A computational minibinder run against a bacterial iron-sulfur cluster assembly protein

The target is an iron-sulfur cluster assembly protein from Bacteria, and the sequence used may be one domain of it.

Target sequence: MVDRESLNEIEKQVFDRVITVRDPEFGQTIGSRGLIDEVRVEGDTAYVTYHLTVPFCPDVFALYIGGEIRKKALEVPGIEKAVVRVSGHIHAEALNQKLQEGGG

Starting binder, a minibinder of 78 residues: MTLREVLEQMFDNMEEWAAKKGNPLIERRLRELKRDMFREVAGRAGLEFEEHPDEIFDVYRKVEKRFFEILEEAEANN

Modelled complex:
């Protein structure tokens, strides 16, 4: 879980945008569920790590959420690229490979 | 991707997870749940996720809820 107070200004902006992504399980935002595990910005690139409520979520849902996080991060002025990673899923390695290819 | 394909992914993942647990009750009840859910959604199996995301999310939530009920039942028998 991210400690917002530890983030610098642009990282706070990224965090505030990505937490608005809706959790398909409950229709609530992923921020209200605490699903964002890391936000970091280096240069013009945002790095965001998230997890899901269950480790067996359909692969397509995991990728959908990652894509939405990427879109929200890219809305922040000064962010030109977004690297999004999922943790805790039974297929995390394969999903992250796909997320990186789609982002790349 | 269609509702059928989403459910196939979901059940594949749940079956993989359940096999690691090795509990025959969980595995049997999961097979029963799979058959029940595919029968229940048969008339909607072709719905596309991009066009009907909320309806497909509703089915996902129902499967998840029923799977957790199976897990609770298995714990009660131990």
């Amino acid at each position: 879980m991210v400690d917002r107070e530890s983030l610098n200004e642009i990282e706070k902006q990224v965090f505030d945008r990505v937490i608005t992504v809706r959790d398909p399980e409950f229709g609530q935002t992923i921020g209200s569920r605490g699903l964002i595990d890391e936000v970091r910005v280096e240069g013009d690139t945002a790095y965001v790590t998230y997890h899901l409520t269950v480790p067996f979520c359909p692969d397509v849902f995991a990728l959908y959420i990652g894509g939405e996080i990427r879109k929200k991060a890219l809305e922040v002025p000064g962010i030109e690229k977004a690297v999004v990673r999922v943790s805790g899923h039974i297929h995390a390695e394969a999903l992250n490979q796909k997320l990186q290819e789609g982002g790349g | 991707m269609t509702l059928r394909e989403v459910l196939e992914q979901m059940f594949d993942n749940m079956e993989e997870w359940a096999a690691k647990k090795g509990n025959p009750l969980i595995e049997r009840r999961l097979r029963e749940l799979k058959r029940d859910m595919f029968r229940e959604v048969a008339g909607r199996a072709g719905l596309e996720f991009e066009e009907h995301p909320d309806e497909i999310f509703d089915v996902y939530r129902k499967v998840e809820k029923r799977f957790f009920e199976i897990l609770e039942e298995a714990e009660a028998n131990n």

Every structure and every outcome below was computed by a model; nobody has yet tested any of them at the bench.

1. The first variant carried a single mutation in the binder, F to H at position 49, in the loop that leads into helix 3. In the starting design, F49 rested against two aromatic residues of the target, F61 and Y64. By the score, the variant was level with the incumbent, so the starting design stayed in place. H49 made no lasting contact with the target. Nearby, the binder's R61 picked up F26 of the target but lost its hydrogen bond to the backbone of P24. The likely reading is that the contacts of F49 added little here, since a smaller, more polar ring could give them up at no predicted cost.

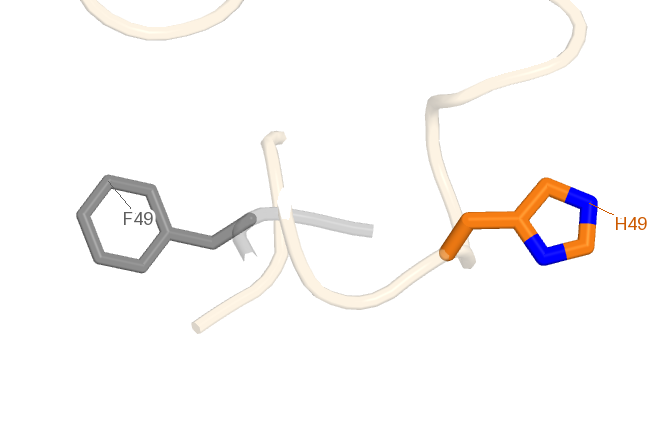
Close-up of F49H, with the old binder laid onto the new pose, the old side chain in gray and the new one in orange; target residues are blue in these views, but none is close enough to be drawn here. These views use one predicted model apiece and draw its polar contacts as dashes; the text follows the consensus of the predictions, so the two can differ.

2. Next came F to I at position 57, in helix 3. F57 of the incumbent lay against P24, F61 and Y64 of the target. The predicted effect was negative, and the mutation was dropped. I57 still met P24 and now touched E25, but it no longer reached F61 or Y64. Its neighbors slipped too: F49 lost Y64, I56 lost F61, and R61 lost its hydrogen bond to the backbone of P24. Isoleucine is smaller than phenylalanine and has no ring, which probably left the target's aromatic residues poorly covered.

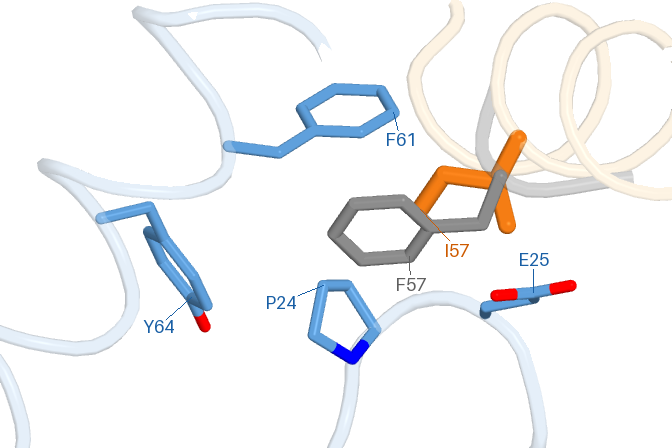
Close-up of F57I, with P24, E25, F61 and Y64 of the target drawn.

3. The third variant changed F to L at position 67, further along helix 3, where the phenylalanine sat against the target's F56. The model saw no real difference between this variant and the incumbent, which was kept. L67 held the same contact with F56. Both side chains are greasy and of roughly similar bulk, so the exchange was presumably a mild one: at this spot, a hydrophobic residue seems to be enough, with or without a ring.

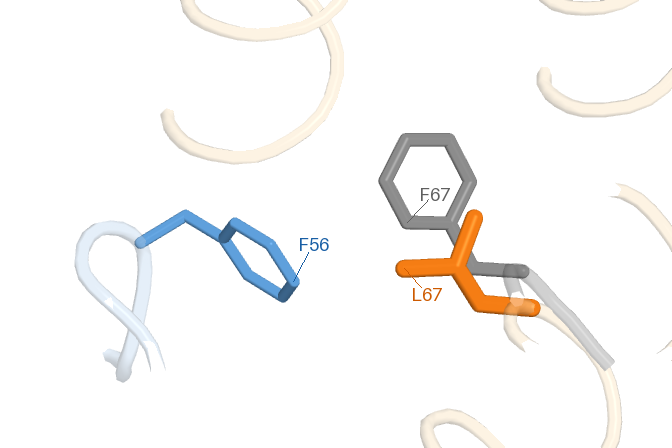
Close-up of F67L, with F56 of the target drawn.

4. The fourth mutation was P to M at position 53, at the beginning of helix 3. P53 had no steady contact with the target. This variant was superior by the score and became the new incumbent, so M53 was carried forward. The methionine lay against Y64 of the target, although the binder's R61 lost its hydrogen bond to the backbone of E25. A long, flexible, hydrophobic side chain in place of a short one probably explains the gain, because it put a new contact on an aromatic residue where there had been none.

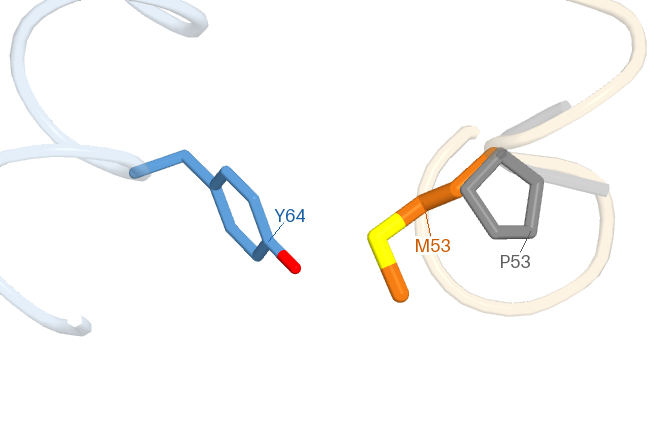
Close-up of P53M, with Y64 of the target drawn.

5. With M53 in place, the next variant had Y to K at position 60, in the middle of helix 3. Y60 touched E25, P58 and F61 of the target, a mixture of one acid and two hydrophobic residues. The mutation was computed to be strongly unfavorable and was discarded. On paper this is surprising: K60 kept all three contacts and added a salt bridge with E25, and R61 regained its hydrogen bond to the backbone of E25. Against that, V6 lost P58, F49 lost Y64 and I56 lost F61. A plausible reason is that a charged amine is costly to bury beside P58 and F61, and one salt bridge did not repay the cost.

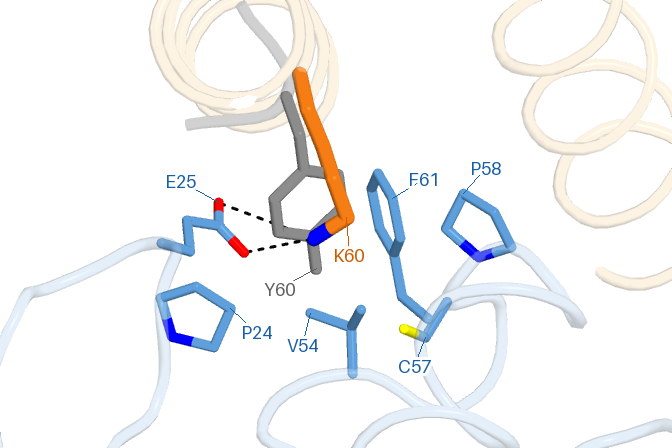
Close-up of Y60K, with P24, E25, V54, C57, P58 and F61 of the target drawn.

6. The sixth variant reversed a charge: E to R at position 64, in helix 3. E64 sat against E25 of the target, an acid facing an acid. This variant was expected to be a stronger binder than the incumbent and replaced it, so the design now held both M53 and R64. The arginine formed a salt bridge with E25 and also reached F26 and V54, while F57 let go of Y64. Replacing a repulsion with an attraction is the likely source of the gain, helped perhaps by the greater reach of the longer side chain.

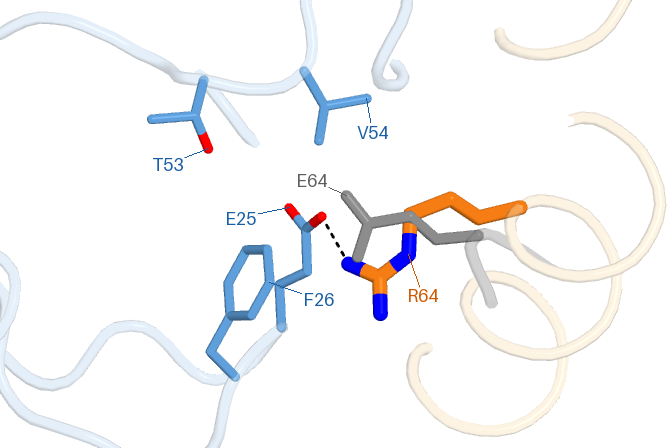
Close-up of E64R, with E25, F26, T53 and V54 of the target drawn.

7. Position 57 was then revisited in the new background, this time with F to L. In the incumbent, F57 touched P24 and F61 of the target. The variant was inferior by the score, and F57 remained. L57 met the same two residues, so its own contacts do not account for the result. The losses lay around it: F49 lost Y64, I56 lost F61 and R64 lost E25. As with isoleucine, a branched aliphatic side chain seems to fill this space without supporting its neighbors as the ring did.

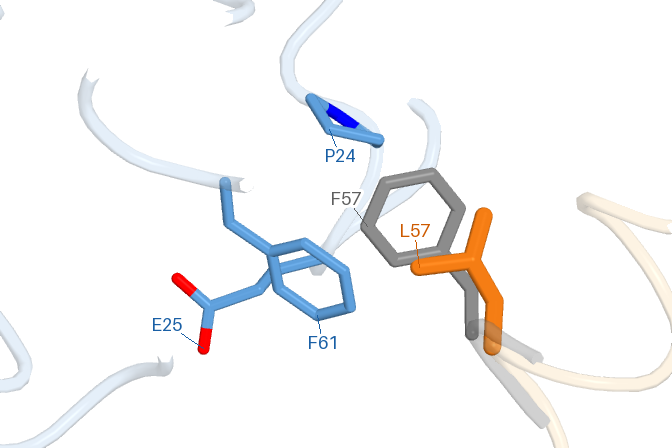
Close-up of F57L, with P24, E25 and F61 of the target drawn.

8. The eighth mutation was I to K at position 56, in helix 3, where the isoleucine lay against F61 of the target. The predicted effect was negative, and by a large margin, so the incumbent stood. K56 kept only a marginal touch on F61. N13 gained a hydrogen bond to the backbone of F56, but V6 and Q9 both lost P58, and Y60 lost C57. The probable cause is the swap of a greasy side chain for a charged one against an aromatic residue, with no acidic partner recorded to compensate.

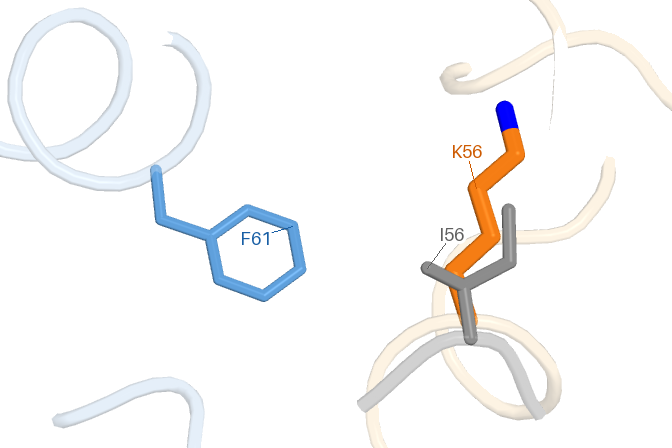
Close-up of I56K, with F61 of the target drawn.

9. In helix 1, the next variant had W to V at position 17. The tryptophan sat against F56 of the target. The score barely distinguished the two designs, and the incumbent was retained. V17 moved its contact to I90. Other binder residues also shifted: M10 reached F56, N13 gained a hydrogen bond to the backbone of F56, and F57 touched E25. These new contacts may have made up for the lost bulk, which would explain why such a large reduction in size cost so little.

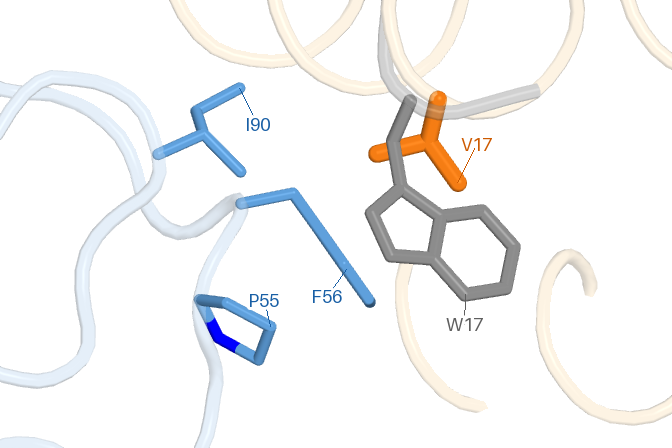
Close-up of W17V, with P55, F56 and I90 of the target drawn.

10. The tenth mutation was Q to H at position 9, also in helix 1. Q9 rested on P58 of the target and made hydrogen bonds to the backbone of D59 and V60. The variant was expected to be a much weaker binder, and Q9 was kept. H9 had no steady contact with the target at all, and a new hydrogen bond from N13 to the backbone of F56 did not rescue it. The loss of the glutamine's hydrogen bonds is the simplest explanation: the histidine, though polar, did not replace them in the model.

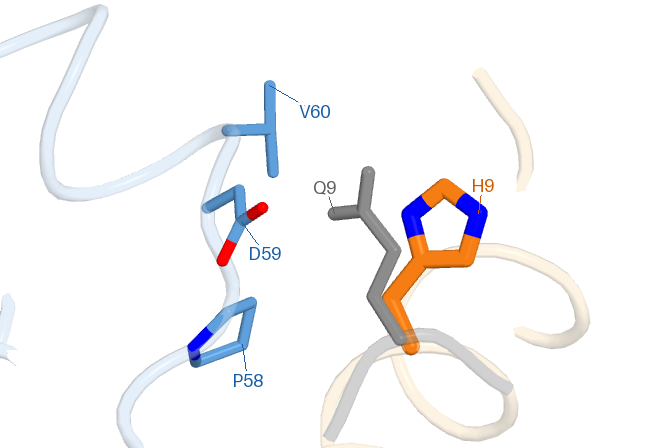
Close-up of Q9H, with P58, D59 and V60 of the target drawn.

11. Position 57 came up a third time, now with F to G, which removes the side chain entirely. F57 still touched P24 and F61 of the target. This variant was computed to be favorable and became the incumbent, carrying M53, R64 and G57 together. Glycine itself made only a faint contact with P24. Around it, F49 and M53 both moved onto P24, and W17 reached P55, while Y60 lost C57 and R64 lost E25. It seems that clearing the space let neighboring side chains use it, something neither isoleucine nor leucine allowed. The result is still unexpected, because glycine usually weakens a helix.

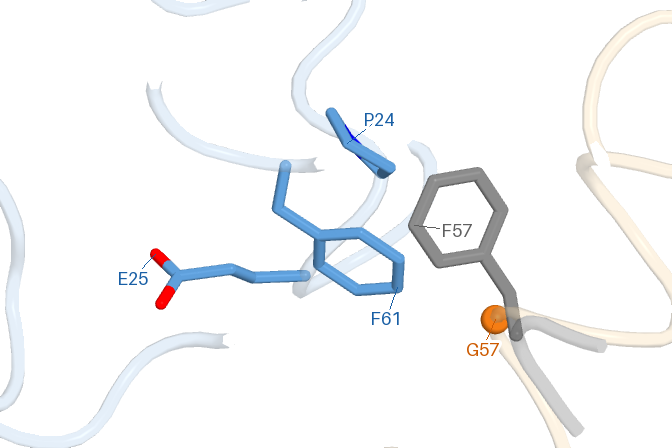
Close-up of F57G, with P24, E25 and F61 of the target drawn.

12. The next variant had D to A at position 58, in helix 3, where the aspartate had no steady contact with the target. The predicted outcome was essentially unchanged, and D58 stayed. A58 was equally remote from the target, and the only recorded shift was R64 losing V54. A residue that does not take part in the interface would be expected to matter little, and that is how this one behaved.

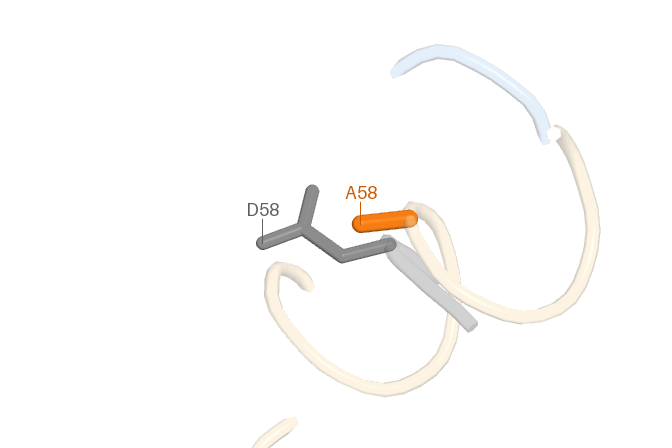
Close-up of D58A; no target residue is close enough to be drawn.

13. In helix 1, M to A at position 10 was tried next. M10 sat against P58 of the target. The model rated the two designs as equals, so the methionine was kept. A10 still touched P58; R64 regained E25, and Y60 lost its hydrogen bond to E25. The small, nonpolar alanine appears to be sufficient for this contact, and the extra length of methionine was not clearly needed.

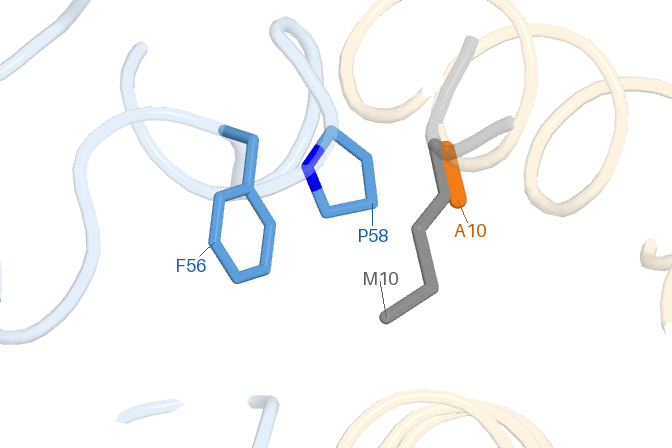
Close-up of M10A, with F56 and P58 of the target drawn.

14. The fourteenth mutation was R to Y at position 61, in helix 3. R61 lay along E25 and F26 of the target and made a hydrogen bond to the backbone of E25. This variant was expected to be a weaker binder, and the arginine remained. Y61 still touched both residues but lacked the hydrogen bond. Elsewhere, F49 lost P24, D54 lost its salt bridge with R22 of the target, and Y60 lost its hydrogen bond to E25. Tyrosine has the bulk to cover this surface but not the positive charge that suits a site beside an acid, which may be why it fell short.

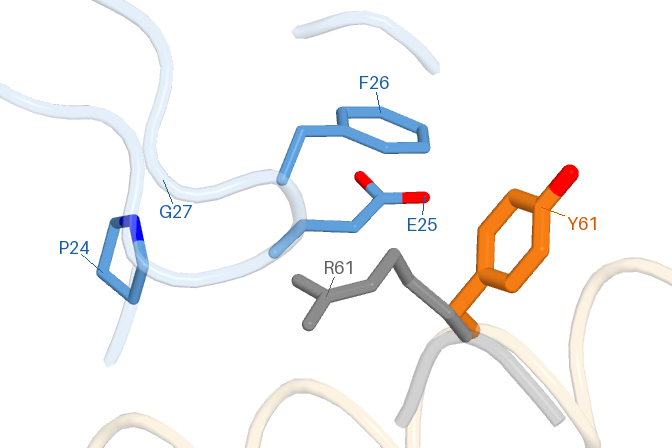
Close-up of R61Y, with P24, E25, F26 and G27 of the target drawn.

15. Position 10 was tested again, this time with M to Y. The incumbent's M10 still rested on P58. By the score the variant was inferior, and it was set aside. Y10 actually gained a contact, touching F56 as well as P58, and Q9 picked up V60. But W17 lost P55, F49 lost V60 and R64 lost F26. Since the smaller alanine was tolerated here, the likeliest problem is bulk: a larger side chain may have disturbed the fit of the rest of the binder.

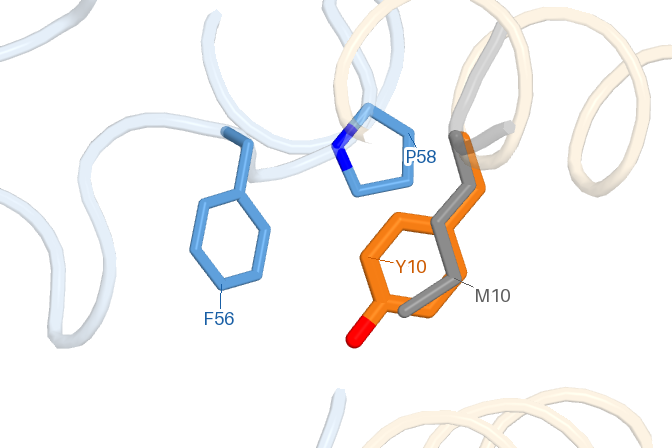
Close-up of M10Y, with F56 and P58 of the target drawn.

16. The sixteenth variant had M to E at position 53, the site where proline had earlier given way to methionine. By this stage M53 touched R22, P24 and Y64 of the target. The mutation was computed to be highly unfavorable, and M53 was kept. E53 had no steady contact with the target. Q9 lost D59, F49 lost V60, and D54 lost its salt bridge with R22. An acid near R22 might have looked promising, but no salt bridge formed, and the lost hydrophobic contact probably outweighed any attraction between the charges.

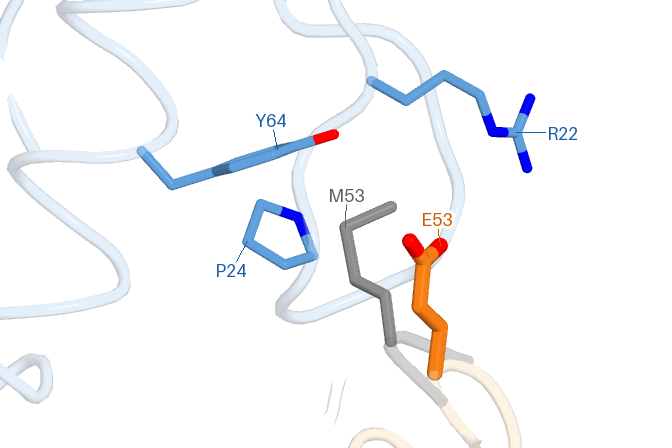
Close-up of M53E, with R22, P24 and Y64 of the target drawn.

17. Position 60 was then changed from Y to I. Y60 touched E25, P58 and F61 of the target and made a hydrogen bond to E25. The variant and the incumbent came out even, so Y60 was retained. I60 kept the three contacts without the hydrogen bond, while M10 gained F56 and F49 lost P24. Alongside the poor result with lysine, this suggests that the site calls for a hydrophobic side chain and that the tyrosine's hydrogen bond is dispensable.

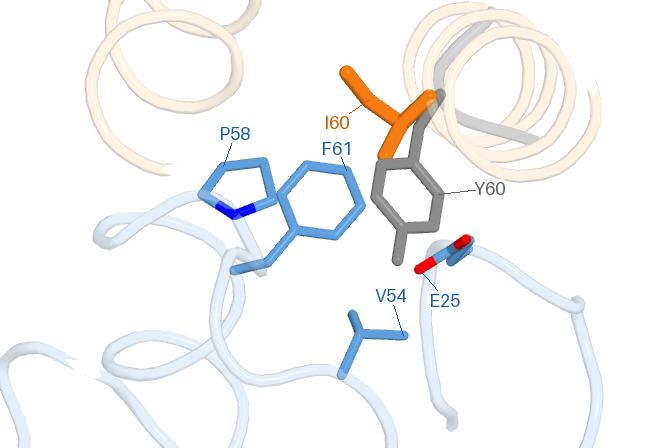
Close-up of Y60I, with E25, V54, P58 and F61 of the target drawn.

18. A third change at position 10 was M to E, again replacing a methionine that rested on P58. The predicted effect was strongly negative, and the incumbent stood. The recorded contacts offer no explanation, since E10 still touched P58 and nothing else was seen to change. The chemistry suggests one: a negative charge is poorly suited to a nonpolar neighborhood, whereas the uncharged alanine was accepted there.

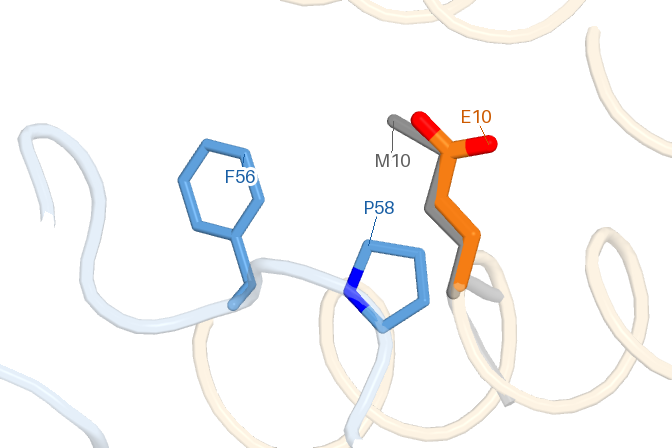
Close-up of M10E, with F56 and P58 of the target drawn.

19. In this variant R became K at position 61, a mutation that preserves the positive charge. R61 touched E25 and F26 of the target and made its hydrogen bond to the backbone of E25. The variant was computed to be unfavorable, and R61 stayed. K61 kept only the contact with E25, losing both F26 and the hydrogen bond; Y60 gained C57 but lost its own hydrogen bond to E25. Charge alone therefore does not seem to satisfy this position, and the arginine's larger polar group probably matters as well.

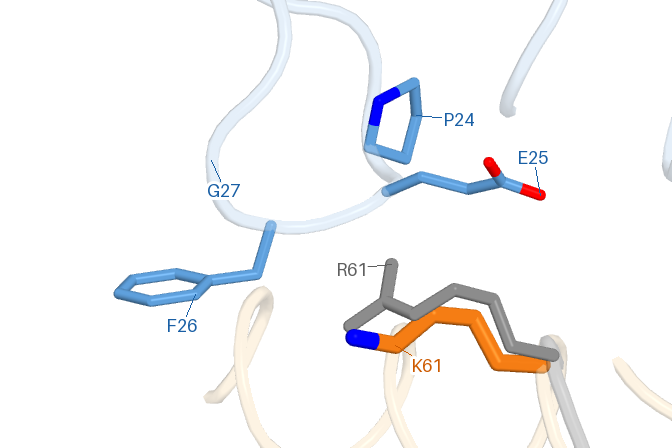
Close-up of R61K, with P24, E25, F26 and G27 of the target drawn.

That was the last variant. The overall best was the design first reached with F57G, which differs from the start by three mutations: P53M, E64R and F57G. It is predicted to be far better than the starting design, and the model is confident of its pose.

Final design: MTLREVLEQMFDNMEEWAAKKGNPLIERRLRELKRDMFREVAGRAGLEFEEHMDEIGDVYRKVRKRFFEILEEAEANN

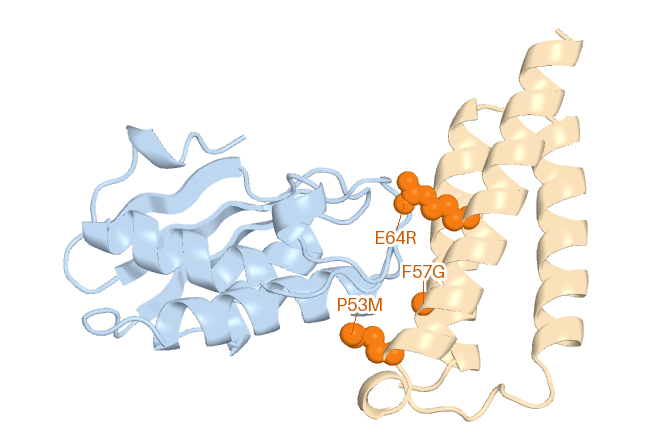
The whole final complex, with the target in pale blue, the binder in pale orange, and the side chains that differ from the start shown as orange spheres.

What this target wants from a binder, as far as the predictions go, is a largely hydrophobic face with a few well-placed polar groups. The target's P58 and F61 form a greasy center. Over it, the predictions favor an uncharged side chain of modest size at position 10, where methionine and alanine were equivalent, tyrosine was worse and glutamate much worse. They favor a hydrophobic residue at 60, either tyrosine or isoleucine, and at 56, where isoleucine was far better than lysine. At 53, a long hydrophobic side chain that can reach Y64, and later P24 and R22, did better than proline and far better than glutamate.

The polar requirements are more specific. At position 9, glutamine is favored for its hydrogen bonds to the backbone of D59 and V60. Near the target's E25, positive charge is favored, and arginine in particular at 61, where both lysine and tyrosine were worse. The hydrogen bond to the backbone of E25 may be part of the reason, but not all of it, because P53M improved the design while losing that bond. At 64, arginine was better than glutamate, although in the final design it rests on F26 and V54 and makes a hydrogen bond to T53, with no salt bridge to E25 recorded.

Position 57 teaches caution. Isoleucine and leucine were both worse than phenylalanine, yet glycine was better, so the predictions favor either a ring or open space there, and not an intermediate aliphatic group. Glycine was tried only with M53 and R64 already present, so its benefit may depend on them.

Changes at 17, 49, 58 and 67 made little difference, which marks these positions as tolerant of the one substitution tried at each. V6, N13, E16 and F68 also touch the target but were never varied, so their importance remains open. Above all, the predictions advise against placing a charge on the greasy center, even when a salt bridge seems to be on offer.